Engineer: A phenylalanine on a loop, beside an aspartate and a short helix, marks this site on a GAF domain-containing protein from Alphaproteobacteria.

The target is: MTAAKRDLTVQDVADVVALATESADPRQVYRAAERLAAETIGWRLFTVLRYVEPAQAVERLYSSDEAAYPVGGRKPLSKIATPHGAMEHGEAFLAATKDEVRRAFFDHELIFSLGITAILNVPIRHAARRLGTINLCGEEGMYGPAEIVRGRVLAGLLAPTLLMARD

The starting binder, with 71 residues, is: NKRIEKKLENLIDILYEIVFDIEEILEEARKSGDLSEEEIEKLEEVKEEFEDGYGKLKIILYKYRKRQAKQ

Computed backbone of the complex, before any changes:
Amino acid sequence: MTAAKRDLTVQDVADVVALATESADPRQVYRAAERLAAETIGWRLFTVLRYVEPAQAVERLYSSDEAAYPVGGRKPLSKIATPHGAMEHGEAFLAATKDEVRRAFFDHELIFSLGITAILNVPIRHAARRLGTINLCGEEGMYGPAEIVRGRVLAGLLAPTLLMARD
Amino acid sequence: NKRIEKKLENLIDILYEIVFDIEEILEEARKSGDLSEEEIEKLEEVKEEFEDGYGKLKIILYKYRKRQAKQ
Repeated sequence: MTAAKRDLTVQDVADVVALATESADPRQVYRAAERLAAETIGWRLFTVLRYVEPAQAVERLYSSDEAAYPVGGRKPLSKIATPHGAMEHGEAFLAATKDEVRRAFFDHELIFSLGITAILNVPIRHAARRLGTINLCGEEGMYGPAEIVRGRVLAGLLAPTLLMARD
Repeated sequence: NKRIEKKLENLIDILYEIVFDIEEILEEARKSGDLSEEEIEKLEEVKEEFEDGYGKLKIILYKYRKRQAKQ
């Protein structure tokens, strides 16, 4: 990735807040987060997952590559291949190397075919409620402590939108 | 052809369940000792073969969808 990452600004946050509080279409908010993540964190694949608590299941709400990872589909949390830590316990999960991705993700062959060798899952939560995750998939070296912090800001900005998506 | 796409999706779901169930068996067997080391190794080999099939089918479906999206 040769494009320079830029710093996250107060104006960036304000713009997404405005969309999150005003927009009737949640996809506008997801697209704004996708663009902001591209500029301040970096990704080859960006997705948003929702935890549907009555069903104990996970559903994809947004995907930058629907051919690889389509929107929709509902799998029980107990059967997904992603680490439980980000969704269940509210901690970001980082597979920082290709070997870590291989060990952590069941679909690593497709992941590698997309040029992805590092994955950052950031939980979206509100008052201890599990709402979902933002998932940033890129190359080794793209993600570290700064990217995790920026990811947590984005996750917080999406929480109101995911609260409204609960039915 | 939505029939082909749906059948590929179904096969992928089946393979996912097979691999997931094998992982559960391996986890339980290592705790309980119900399977021998040789049986565990063989089951791991079986799991790897299904994982390979799963991965290949995921890539086939991905490429199929990419072609459909360009139309």

Analyst: The structures and binding effects all come from a model, so experiments might disagree. The starting binder has no reliable placement on the target.

Engineer: Will p.Glu51Ile with p.Gly55Arg let the binder engage the target more strongly?

Analyst: No, less strongly, by prediction. Both sit in the binder's second helix, but neither design docks convincingly, so the comparison is tentative and no contacts explain it.

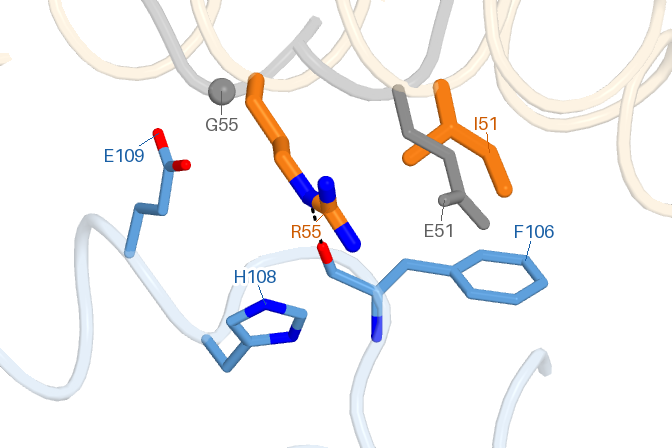
Binder mutations p.Glu51Ile and p.Gly55Arg near target Phe106, His108 and Glu109, with old side chains gray, new ones orange and target residues blue. Each close-up shows one of several predicted models, with close polar atoms joined by dashes; the description keeps to bonds found in a majority of the models.

Engineer: Does p.Gly55Ile alone lose or gain affinity?

Analyst: It is predicted to lose affinity. It adds bulk where there was no side chain, but placement remains too uncertain to say why it fares worse.

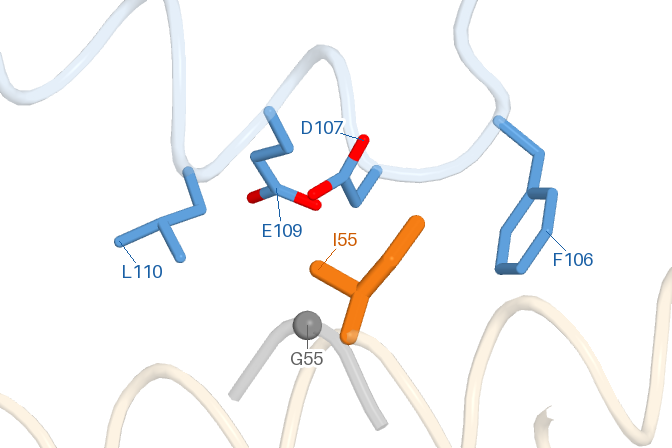
Mutation p.Gly55Ile with target Phe106, Asp107, Glu109 and Leu110.

Engineer: Consider p.Val19Leu, in the first helix. Does it raise, lower or preserve binding?

Analyst: It raises predicted binding and becomes the running best. A credible pose emerges, with the binder's Leu19 against the target's Phe106. Leucine's extra reach probably lets it meet that greasy ring.

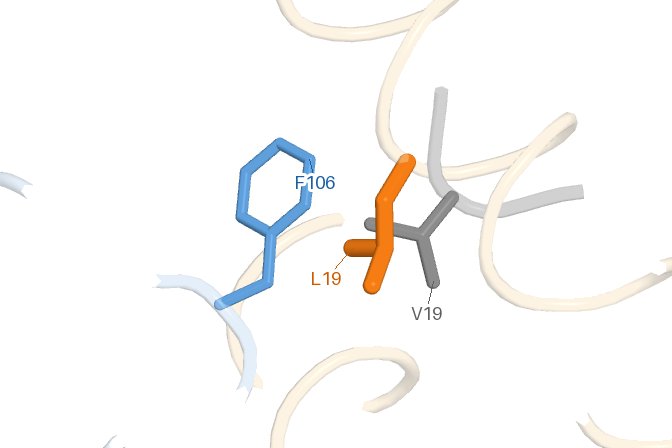
Mutation p.Val19Leu with target Phe106.

Engineer: What happens to affinity when p.Asp52Asn and p.Tyr54Arg are introduced?

Analyst: Modelled affinity falls sharply, and the pose becomes unreliable. Binder Asp52 sat near the like charge of target Glu109, while binder Tyr54 rested on target Phe106 and Asp107. Removing repulsion should help, so I suspect the lost ring, though neither mutation is isolated.

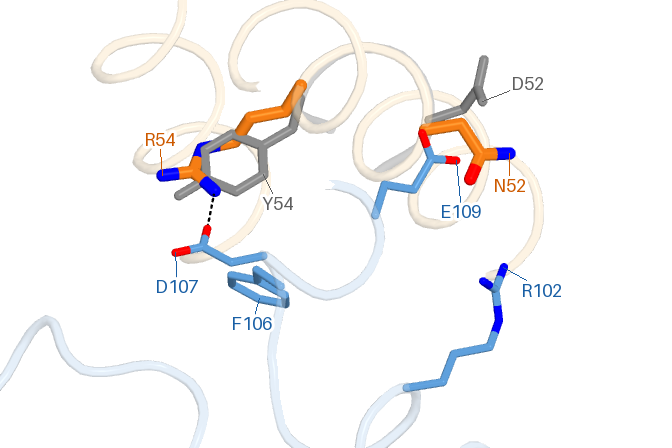
Mutations p.Asp52Asn and p.Tyr54Arg with target Arg102, Phe106, Asp107 and Glu109.

Engineer: Will p.Phe20Tyr with p.Lys56Ser strengthen engagement?

Analyst: No, the model expects weaker binding. Tyr20 gains a hydrogen bond to the backbone of target Ser78 but gives up phenylalanine's contact with Ile80. Ser56 only grazes target Glu109, losing a backbone hydrogen bond. Binder Tyr16 trades packing on target Lys75 for a bond to Ile80's backbone, and binder Glu17 loses its salt bridge to target Lys79. Either mutation could be responsible.

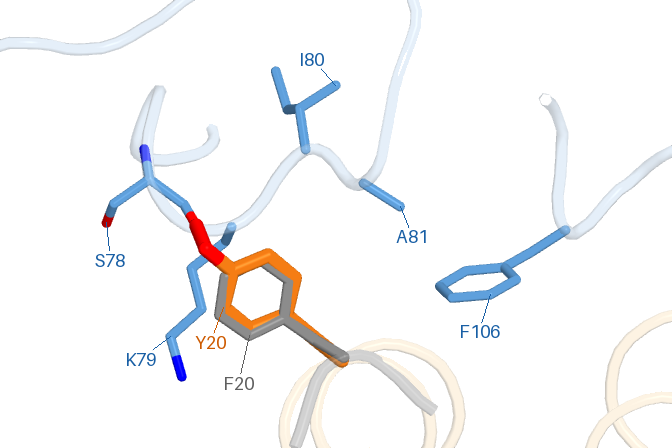
Mutation p.Phe20Tyr with target Ser78, Lys79, Ile80 and Ala81.

Engineer: Does the variant with p.Tyr54Lys and p.Ile59Asn lose or gain affinity?

Analyst: It loses a great deal of predicted affinity, along with any dependable pose. Tyr54 covered target Phe106 and Asp107, and Ile59 lay against target Glu109 and Leu110. Polar replacements probably suit the hydrophobic parts of that surface poorly.

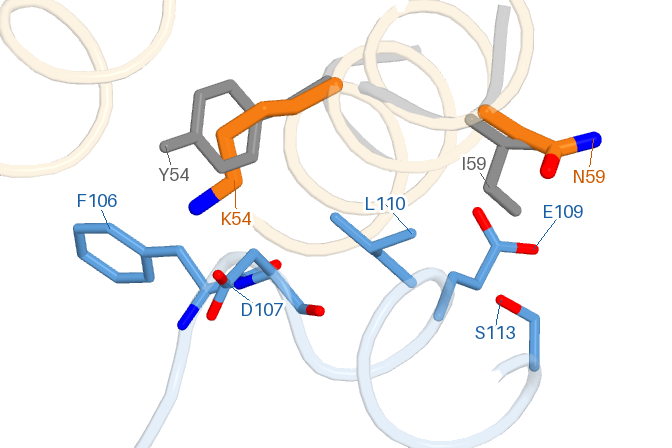
Mutations p.Tyr54Lys and p.Ile59Asn laid onto the earlier design's pose, with target Phe106, Asp107, Glu109 and Leu110.

Engineer: Consider p.Asp52His with p.Lys66Arg. Is binding raised, lowered or preserved?

Analyst: Raised, in the prediction, and both carry forward. His52 touches and hydrogen-bonds to target Glu109, plausibly turning repulsion into attraction. Arg66 merely brushes target Ala67, where lysine made closer contact. Binder Lys47 also reaches target Phe106, while binder Arg65 leaves target Pro70.

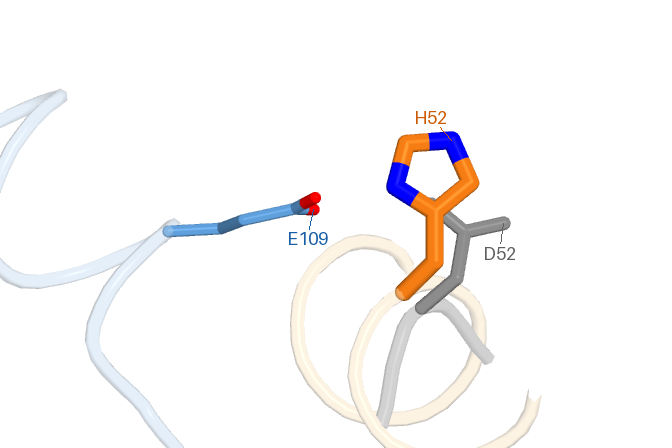
Mutation p.Asp52His with target Glu109.

Engineer: What happens to affinity with p.Tyr16Glu?

Analyst: Computed affinity falls. In the first helix, Tyr16 lies against target Lys75, Lys79 and Phe106, and hydrogen-bonds to the backbone of Lys79 and Ala81. Glutamate offers only a salt bridge to Lys75, apparently a poor exchange.

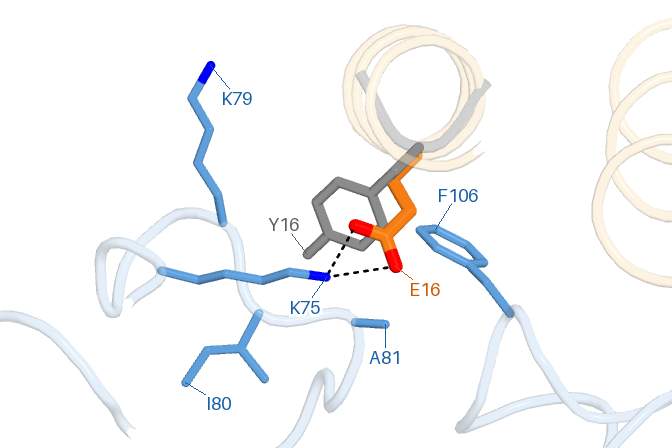
Mutation p.Tyr16Glu with target Lys75, Lys79, Ala81 and Phe106.

Engineer: Will p.Lys58Gln with p.Tyr62Glu make the binder engage more strongly?

Analyst: No, about as strongly in the model, so the running best stands. Gln58 keeps target Leu110 but loses the salt bridge and packing with Asp107. Glu62 keeps target Ala67, Ala68 and Leu110 but misses Leu114. Some other contacts fade, perhaps offset by binder Arg65 meeting target Pro70 and binder Arg66 pairing with target Asp65.

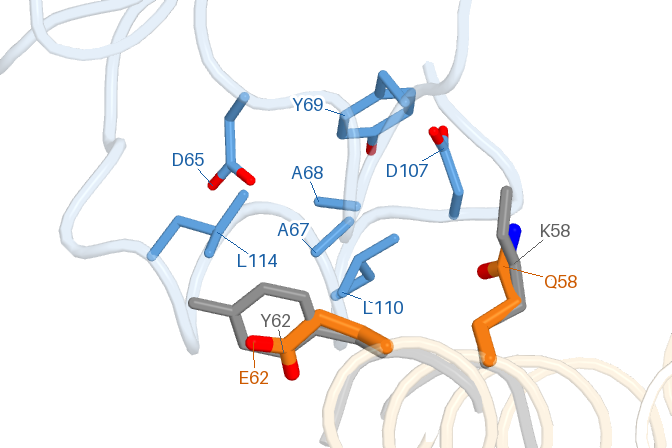
Mutations p.Lys58Gln and p.Tyr62Glu with target Ala67, Ala68, Asp107, Leu110 and Leu114.

Engineer: Does the reversion p.Arg66Lys lose or gain affinity?

Analyst: Neither, by prediction, so Arg66 stays. Lysine restores closer contact with target Ala67 to no clear benefit. This step points to His52 as the source of the earlier paired gain.

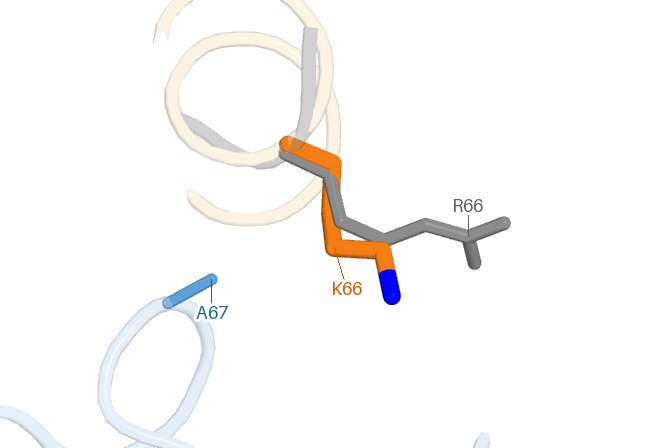
Mutation p.Arg66Lys with target Ala67.

Engineer: Consider p.Leu19Phe. Does it raise, lower or preserve binding?

Analyst: It greatly lowers predicted binding. Phe19 still meets target Phe106, but binder Lys47, His52 and Lys58 lose packing against target Phe106, Glu109 and Asp107, respectively. The bulkier ring may push the second helix out of position.

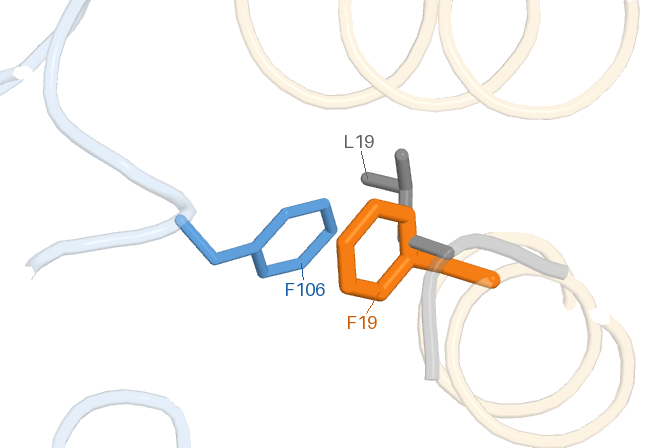
Mutation p.Leu19Phe with target Phe106.

Engineer: What happens to affinity when p.Tyr16Phe is introduced?

Analyst: Predicted affinity falls. The ring touches target Lys79, Ile80, Ala81 and Phe106, but leaves Lys75 and makes no backbone hydrogen bonds. Binder Lys47, Glu51 and His52 lose packing too. Tyrosine's hydroxyl seems to hold the ring in place.

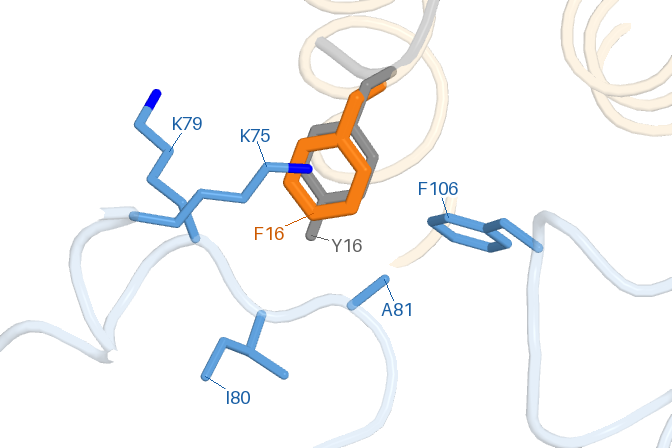
Mutation p.Tyr16Phe with target Lys79, Ile80, Ala81 and Phe106.

Engineer: Will p.Lys56His with p.Lys58Ile give stronger engagement?

Analyst: No, much weaker engagement is expected. Position 56 only skims target Glu109 either way. Ile58 still contacts target Asp107 and Leu110, without the salt bridge, and binder Lys47, Glu51 and His52 lose packing. The blame can't be assigned to one mutation.

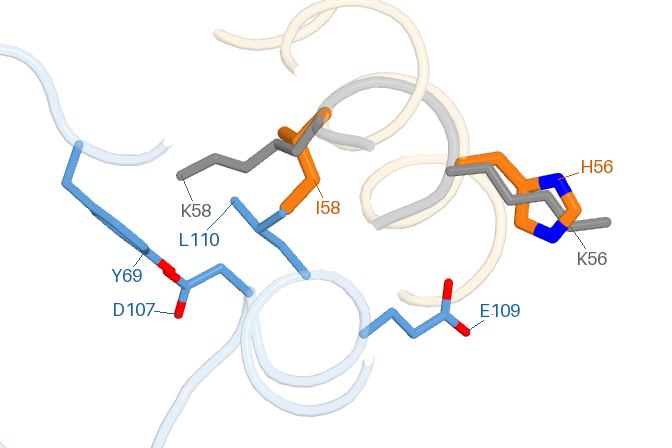
Mutations p.Lys56His and p.Lys58Ile with target Asp107, Glu109 and Leu110.

Engineer: Does p.Lys58Leu lose or gain affinity relative to the running best?

Analyst: It gains modelled affinity and is kept. Leu58 sits against target Asp107 and Leu110, so the salt bridge is dispensable, and the gain survives lost packing at binder Glu51 and His52. Leucine may fit beside Leu110 better than lysine does. It also favors helices more than isoleucine, though that variant carried another mutation.

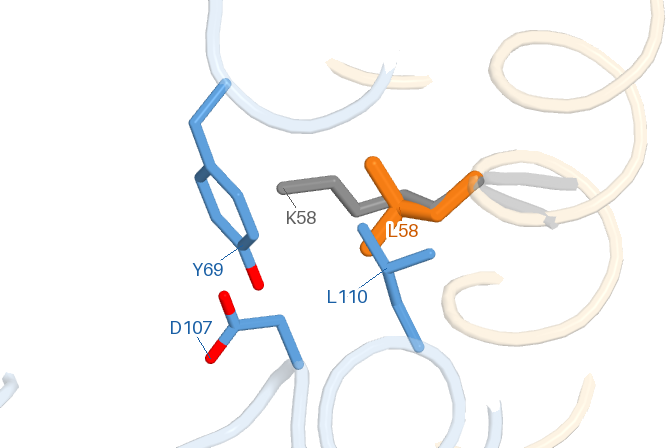
Mutation p.Lys58Leu with target Asp107 and Leu110.

Engineer: Consider p.Tyr16Trp with p.Lys56Tyr. What does that do to binding?

Analyst: It lowers predicted binding steeply. Trp16 keeps the backbone bond to target Lys79 and spreads over Ile80 and Ala81, but loses the Ala81 bond and the Lys75 contact. Binder Phe20 gains target Ser78, while Tyr56 hardly reaches target Glu109. Tryptophan may be too large, although Tyr56 could contribute.

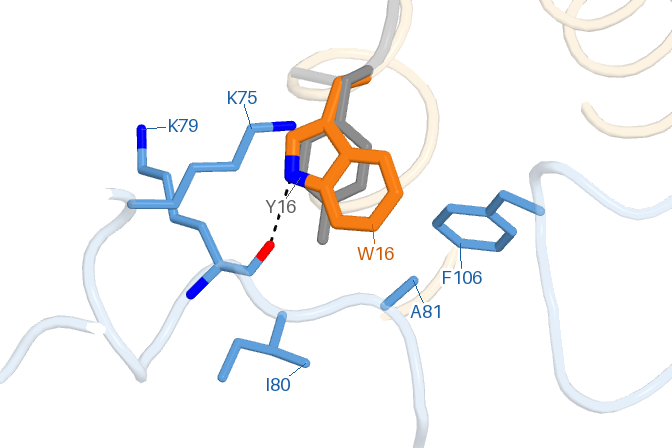
Mutation p.Tyr16Trp with target Lys75, Lys79, Ile80 and Ala81.

Engineer: What happens to affinity with p.Glu5Lys and p.Asp21Ser?

Analyst: Computed affinity rises, and both are kept. These first-helix positions make no lasting target contact before or after, so any effect is presumably indirect, perhaps through reduced negative charge. Elsewhere, binder His52 settles against target Glu109 again, and binder Arg65 meets target Pro70 and hydrogen-bonds to the backbone of Ala67.

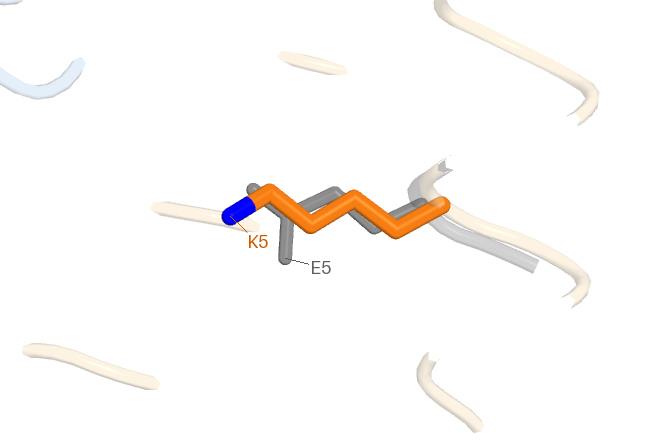
Mutation p.Glu5Lys, with no target residue close enough to be drawn.

Engineer: Which design is best overall?

Analyst: This last one, with a confidently modelled interface and far better predicted binding than the start. It carries p.Glu5Lys, p.Val19Leu, p.Asp21Ser, p.Asp52His, p.Lys58Leu and p.Lys66Arg.

Its sequence is: NKRIKKKLENLIDILYEILFSIEEILEEARKSGDLSEEEIEKLEEVKEEFEHGYGKLLIILYKYRRRQAKQ

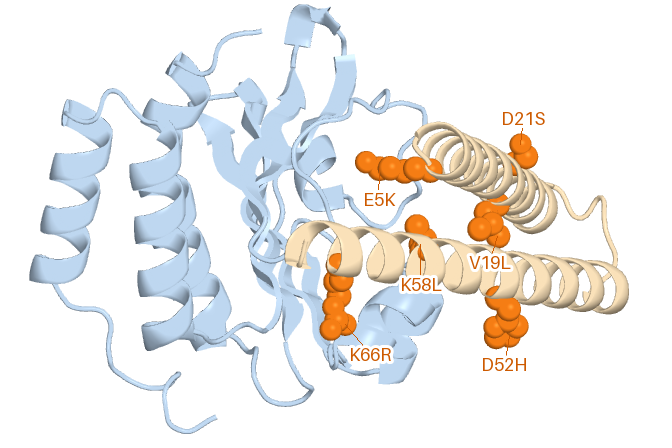
The whole final complex, with the target pale blue, the binder pale orange and side chains that differ from the start as orange spheres.

Engineer: So what does this target want from a binder?

Analyst: The predictions favor surrounding the target's Phe106 with well-fitted side chains: leucine at binder position 19, and tyrosine at 16, where it also bonds to the loop backbone at target Lys79 and Ala81. Binder Tyr54 meets Phe106 too, and Phe20 covers the loop, though both were changed only in pairs.

Along the second helix, the predictions favor a hydrogen-bonding histidine at 52 facing target Glu109, and leucine at 58 against target Leu110, joined by binder Ile59 and Tyr62. Binder Glu17, Glu27 and Arg65 add polar contacts to target Lys79, Thr82 and Ala67, while position 66 accepts lysine or arginine.

They argue against aspartate beside target Glu109, against valine or phenylalanine at binder position 19, against replacing Tyr16 and, less certainly, against swapping Tyr54 for a positively charged side chain.